Antibody substitutions at the surface of a DUF59 protein

The surface covered by the antibody comprised a helix, the proline-rich loop before it and a neighbouring strand. It belonged to a DUF59 domain-containing protein from a Candidatus Woesearchaeota archaeon. All structures and outcomes here were computed, and none came from an assay.

Target sequence: MISKKELIEIFEDVIDPEINIDIWTMGLIYDYKIEKDRVWIKMTFTTPTCPFGPELIEEIKSKVLNKGLEFCDIDITFEPPWKPSEDLKEMLGIVD

Starting antibody Fv: VH: EVQLQQSGTVLARPGASVKMSCEASGYDSTYRFMHWVKQRPGQGLEWIGAINRKYGGTSYIQKFKGKAKLTAVTSTTSVYMELSSLTNEDSAVYYCTLFIFKHGEAYWGQGTLVTVSA VL: EIVLTQSPVTLSVTPGDSVSLSCRASRDVFIYLHWFQQTSHESPRLLIKYMFQQSSGIPSRFSGSGSGTDFTLSINSVETEDFGMYFCQQLITFPYTFGGGTKLEIK

A model of the two together, with the target as the first chain:
Amino acid sequence: MISKKELIEIFEDVIDPEINIDIWTMGLIYDYKIEKDRVWIKMTFTTPTCPFGPELIEEIKSKVLNKGLEFCDIDITFEPPWKPSEDLKEMLGIVD
Amino acid sequence: EVQLQQSGTVLARPGASVKMSCEASGYDSTYRFMHWVKQRPGQGLEWIGAINRKYGGTSYIQKFKGKAKLTAVTSTTSVYMELSSLTNEDSAVYYCTLFIFKHGEAYWGQGTLVTVSA
Amino acid sequence: EIVLTQSPVTLSVTPGDSVSLSCRASRDVFIYLHWFQQTSHESPRLLIKYMFQQSSGIPSRFSGSGSGTDFTLSINSVETEDFGMYFCQQLITFPYTFGGGTKLEIK
Repeated sequence: MISKKELIEIFEDVIDPEINIDIWTMGLIYDYKIEKDRVWIKMTFTTPTCPFGPELIEEIKSKVLNKGLEFCDIDITFEPPWKPSEDLKEMLGIVD
Repeated sequence: EVQLQQSGTVLARPGASVKMSCEASGYDSTYRFMHWVKQRPGQGLEWIGAINRKYGGTSYIQKFKGKAKLTAVTSTTSVYMELSSLTNEDSAVYYCTLFIFKHGEAYWGQGTLVTVSA
Repeated sequence: EIVLTQSPVTLSVTPGDSVSLSCRASRDVFIYLHWFQQTSHESPRLLIKYMFQQSSGIPSRFSGSGSGTDFTLSINSVETEDFGMYFCQQLITFPYTFGGGTKLEIK
């Protein structure tokens, strides 16, 4: 069984290749559920047309399965549409 | 150039096991999933499963759990698939594939023909 | 598991005809659908990536379109080298399932 801390550390180790910031800090993880032999993850991408989406999914699955879990289920959603937090806007130099 | 080189044709009897290999070159596939696909003569493509070379993590479609076993050796660029308890239904070409999503590239090995006959 | 349903199973046409091949997903796969061509006993060839983008070296007569669940491969003016099998594959999540295929054959 993976711990909440271990799962968040995995998310912090997965870097969005366009922005070069981890997917946890970016707020791409909307929800998750940890069970004895599986993890369910609800997440998004920065846009519905992100070409790197499957690569991110494969990296997450790889790291989760490496912890000895039997399944890693990932649900992708764009509801709500992703938008950067105020902290992230400052990190990226985005001015509204 | 990315190339996936697969092991040669296998002739086997029912009930036996076979182990085949796929070796990637021209790309550092260490942290990528290598995927396996079955195609029976004149039929469609079936995704079997995938293995991550570095971490050894595997995923299988339900139909192939217990039939296929994927392994990797971290000191090489090779991955392996073992098929057990062979039947005539296992006679097929088996492809390994690699996806590089940054550019939307898909690479296929040349295929390994497995023939199961009495 | 995401089921991809391709139709028709077989499509018989004369060279020069324009055709559309359908792939329908059992749930939203967004843009993460590829189309492959297999015209010989060789490995499949990537035609269309991410729903609508032509792979490198693919003739302009091949195009893709669709929504998150309904996808179309269009071939404008079929040429003799185009006869063979066409498969869709979703790449949003494991297992990376394929459609059953459409056979494009000469009438």

Numbering runs sequentially along each chain, not by an antibody scheme. Antibody residues are marked heavy or light, and all others belong to the target. Each candidate was built on and compared with the current lead, initially the starting antibody.

The light I92L variant, altered in CDR-L3, was predicted to gain affinity and became the current lead. Isoleucine had rested against Ile57 and Ile76, whereas leucine kept only Ile76. Elsewhere, heavy Tyr31 reached Glu59 and Lys63, while heavy Phe101 lost contact with the helix. These mixed changes did not clearly explain the gain.

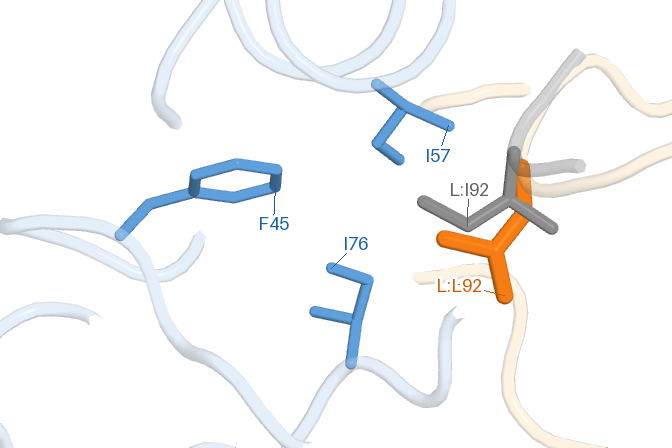
Light I92L beside target Phe45, Ile57 and Ile76, with the old side chain gray, the new one orange and target residues blue. Each close-up shows one of several predicted models, with close polar atoms joined by dashes; the discussion ignores those that don't recur across predictions.

Heavy F33W, in CDR-H1, seemed to diminish predicted affinity sharply. Phenylalanine had lain along Glu58, Lys61 and Ser62 of the helix, but with tryptophan no reliable complex emerged. The larger ring may have been hard to accommodate in this background.

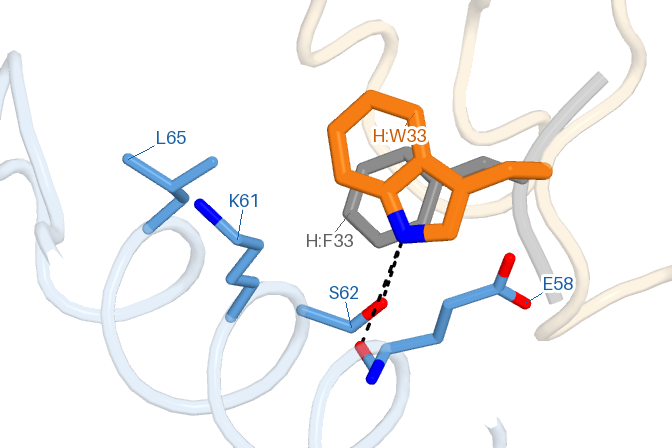
Heavy F33W with target Glu58, Lys61, Ser62 and Leu65.

The next candidate combined heavy F33W with light T93N and Y96R in CDR-L3. It was modelled to associate more readily, and all three substitutions were carried forward. Tryptophan now covered the phenylalanine's site and extended to Leu65. Light Asn93 hydrogen-bonded to the backbone of Ile74, which threonine had only grazed. Light Arg96 replaced tyrosine's hydrogen bond to Glu58 with a salt bridge and also bonded to the Pro54 backbone. No single substitution could be credited, but the tryptophan's effect evidently depended on its neighbours.

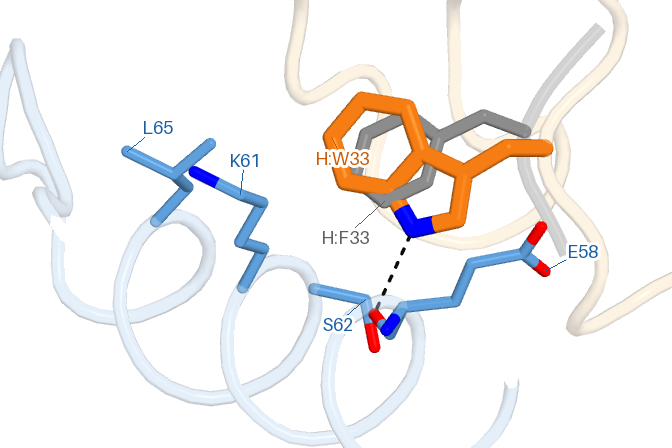
Heavy F33W against target Glu58, Lys61, Ser62 and Leu65.

A variant carrying heavy N52V and Y55D in CDR-H2, together with light R96Y, was predicted to lose affinity. The heavy-chain pair largely withdrew from Ser62 and Asn66, and light Tyr96 offered Glu58 a hydrogen bond in place of the salt bridge. Either lost coverage or lost charge pairing could have been responsible.

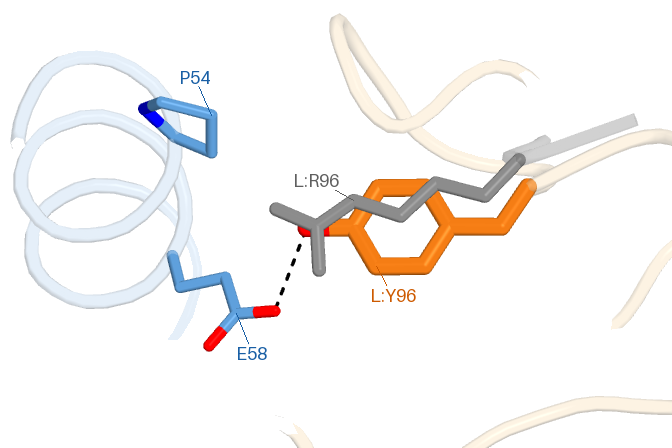
Light R96Y with target Pro54 and Glu58.

Light R96P appeared to diminish predicted affinity greatly and gave no dependable pose. Proline could neither reach nor pair with Glu58 as arginine had, and its constrained backbone may also have distorted CDR-L3.

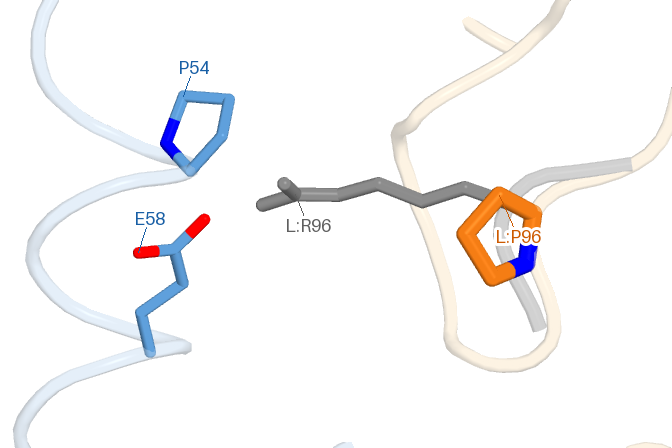
Light R96P laid onto the earlier design's pose, with target Pro54 and Glu58.

With light F94E in CDR-L3, the modelled antibody associated far less readily. Phenylalanine had leaned on Glu58 and Lys61, while glutamate formed a salt bridge with Lys61. The heavy Arg32 salt bridge to Glu58 and the light Asn93 bond to Ile74 both disappeared. The new ion pair probably could not make up for losing the ring and placing an acid near Glu58.

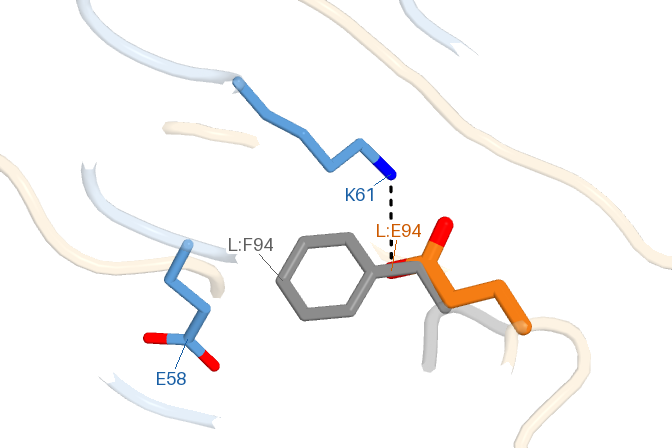
Light F94E with target Glu58 and Lys61.

The candidate with heavy Y55D, light F52S and light R96Y was predicted to lose much affinity. Heavy Asp55 hydrogen-bonded to Ser62 and still met Asn66, but light position 96 again gave up its salt bridge, and heavy Trp33 left Leu65. Light position 52, in CDR-L2, made no lasting target contact as either residue, so any effect there was presumably indirect. The individual contributions could not be separated.

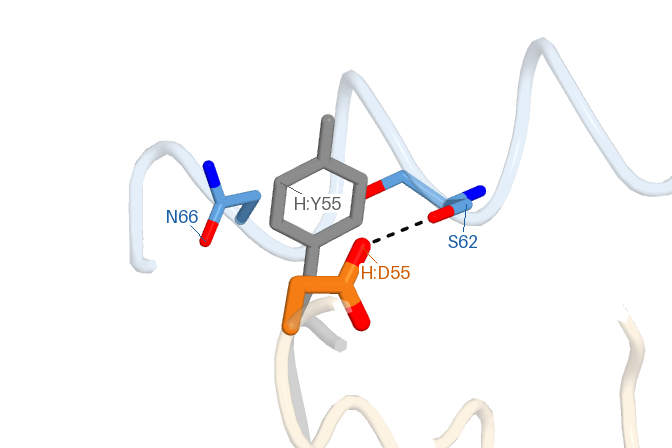
Heavy Y55D with target Ser62 and Asn66.

Light I31L, in CDR-L1, seemed to diminish predicted affinity. Both isomers sat against Thr49 in the target loop, so the contacts left the loss unexplained.

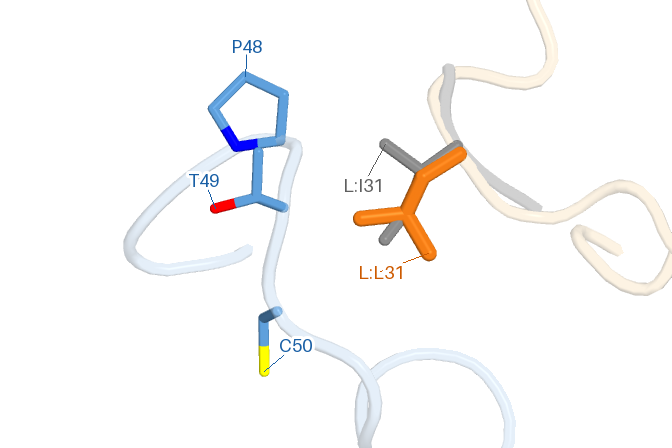
Light I31L beside target Pro48, Thr49 and Cys50.

The light F94M candidate was computed to associate less readily than the current lead. Methionine stayed against Glu58 but lost Lys61, and heavy Trp33 slipped off Leu65. Together with the glutamate result, this suggested that a broad, flat ring spanned these two long side chains better than a flexible chain did.

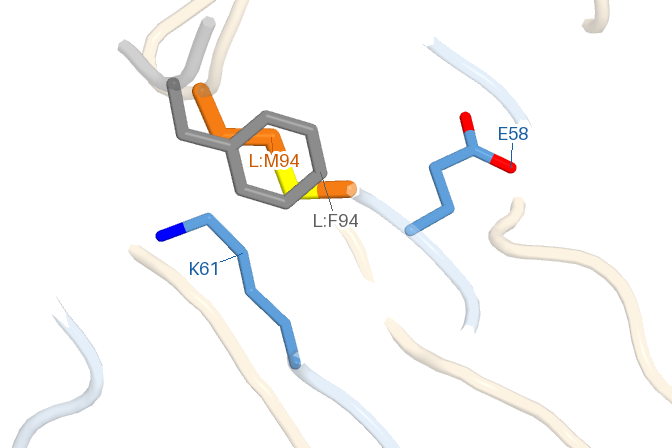
Light F94M with target Glu58 and Lys61.

The variant with heavy Y55D alone was predicted to lose affinity. Aspartate kept Asn66 and exchanged tyrosine's packing against Ser62 for a hydrogen bond, while heavy Arg32 lost its salt bridge to Glu58. The ring's coverage was apparently worth more than the added polar bond. This substitution may therefore have contributed to the losses in both earlier combinations containing it.

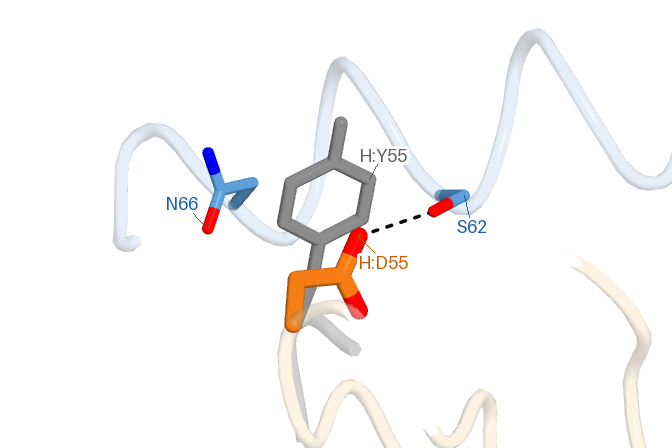
Heavy Y55D beside target Ser62 and Asn66.

Heavy F101M, in CDR-H3, appeared to diminish predicted affinity severely. Phenylalanine had covered Phe52, Pro54, Glu55 and Glu58 at the start of the helix. Methionine shifted toward Pro51 and gained a hydrogen bond from its backbone to Glu55, but left Pro54 and Glu58. New contacts elsewhere did not compensate, suggesting that a rigid aromatic face suited this spot.

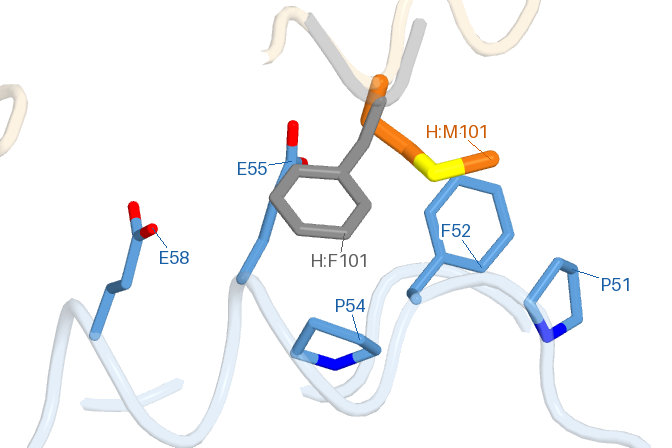
Heavy F101M with target Pro51, Phe52, Pro54, Glu55 and Glu58.

With light Y32D in CDR-L1, association was predicted to be far poorer, and the placement of the antibody became uncertain. Tyrosine had nestled among Phe45, Cys50 and Pro54 and hydrogen-bonded to the Cys50 backbone. Aspartate was probably too short to do either job, and it brought a charge to a largely nonpolar patch.

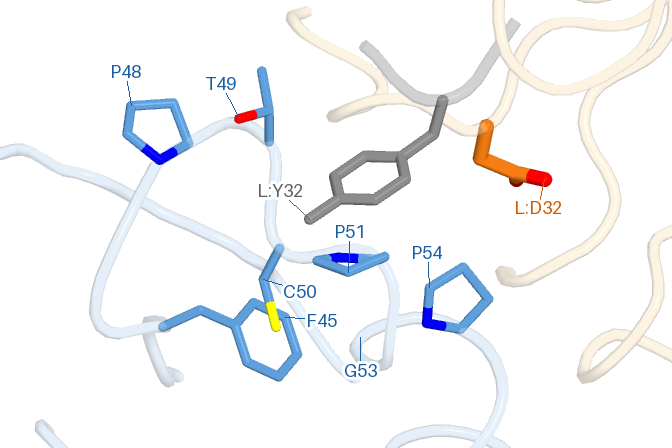
Light Y32D with target residues including Phe45, Cys50 and Pro54.

The light R27Y variant, also in CDR-L1, was predicted to keep roughly the affinity of the current lead and was not adopted. Arginine had only brushed Asp75 and Ile76, and tyrosine made no persistent contact. This edge position seemed to contribute little.

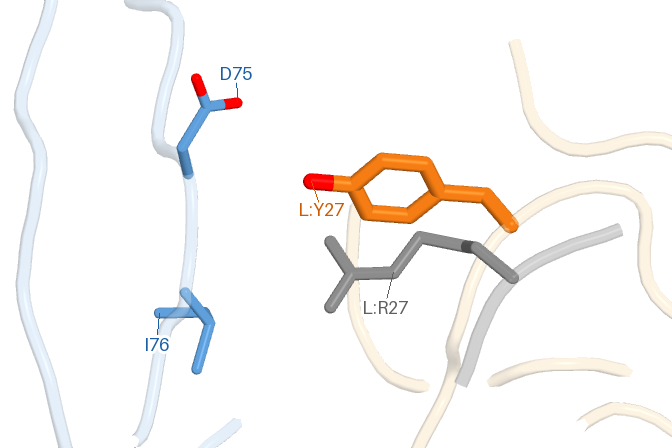
Light R27Y near target Asp75 and Ile76.

Light L91I, in CDR-L3, seemed to enhance predicted affinity and was carried forward. Leucine had hardly reached Pro54, whereas isoleucine settled against it. Light Phe30 also gained Ile76, although light Arg96 lost its bond to the Pro54 backbone. Branching closer to the main chain may have given a snugger fit to the proline ring.

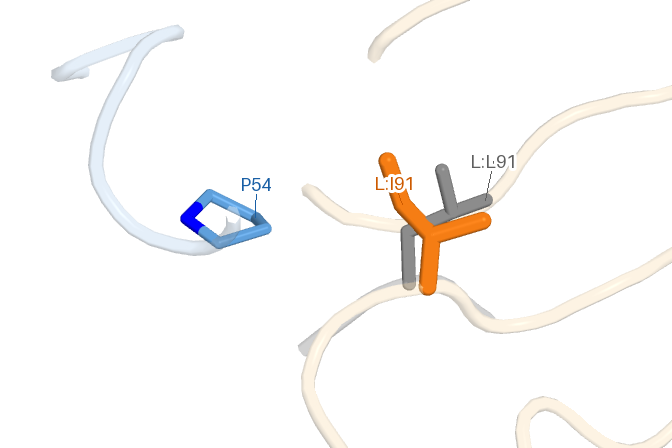
Light L91I with target Pro54.

A candidate combining heavy Y55N with light F30L and Y32W was modelled to associate far less readily, and it yielded no trustworthy complex. It removed the rings resting on Ser62 and Asn66 and on Ile76 and Phe78, and replaced the tyrosine bonded to Cys50 with a bulkier residue. Any of these could have disrupted the fit.

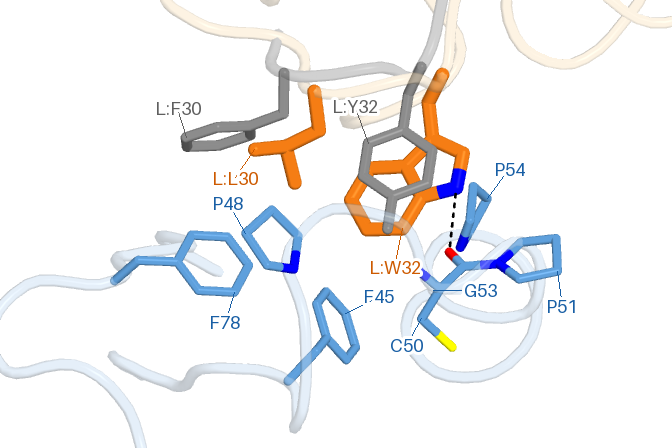
Light Y32W and F30L with target residues including Phe45, Cys50, Pro54 and Phe78.

The heavy G57T variant, altered in CDR-H2, was predicted to gain affinity and became the current lead. Glycine had made no stable contact, while threonine reached Leu65, which heavy Trp33 also touched. Light Arg27 lost its bonds to Asp75 and Ile76, but the added cover on an exposed leucine apparently mattered more.

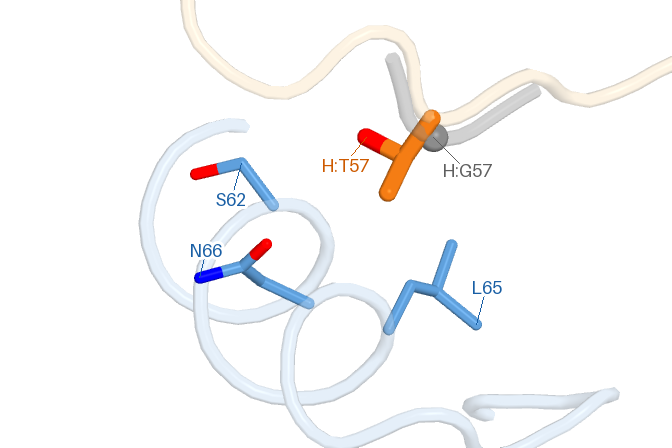
Heavy G57T with target Ser62, Leu65 and Asn66.

That candidate was the best overall, with a confidently modelled interface and a predicted affinity far above that of the starting antibody. It carried heavy F33W and G57T and light L91I, I92L, T93N and Y96R.

Final antibody Fv: VH: EVQLQQSGTVLARPGASVKMSCEASGYDSTYRWMHWVKQRPGQGLEWIGAINRKYGTTSYIQKFKGKAKLTAVTSTTSVYMELSSLTNEDSAVYYCTLFIFKHGEAYWGQGTLVTVSA VL: EIVLTQSPVTLSVTPGDSVSLSCRASRDVFIYLHWFQQTSHESPRLLIKYMFQQSSGIPSRFSGSGSGTDFTLSINSVETEDFGMYFCQQILNFPRTFGGGTKLEIK

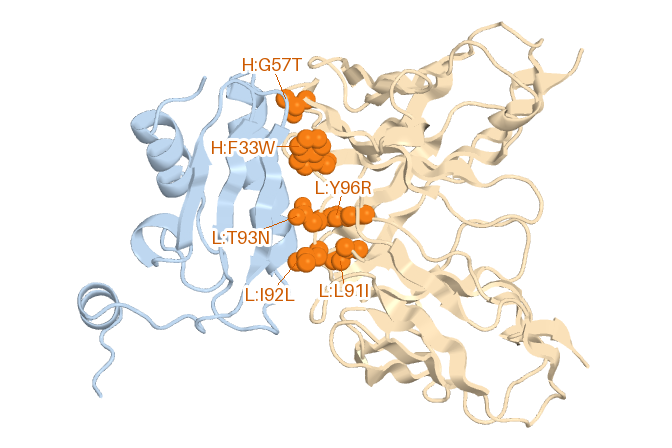
The whole final complex, with the target pale blue, the antibody pale orange and side chains that differ from the start as orange spheres.

The predictions favored aromatic coverage of this target, even over its charged and polar residues. The rings to keep were light Tyr32 at Phe45, Cys50 and Pro54, heavy Phe101 at the start of the helix, light Phe94 across Glu58 and Lys61, and heavy Tyr55 over Ser62 and Asn66. Glu58 was best served by positive charge, from light Arg96 and heavy Arg32, the latter never varied. Heavy Trp33 was favored only in the company of light Asn93 and Arg96. Smaller side chains completed the fit: isoleucine at light 31 and 91 for Thr49 and Pro54, leucine at light 92 for Phe45 and Ile76, and threonine at heavy 57 for Leu65. The predictions disfavored proline at light 96 and the replacement of interface rings by acids or methionine, even where a new hydrogen bond or salt bridge formed.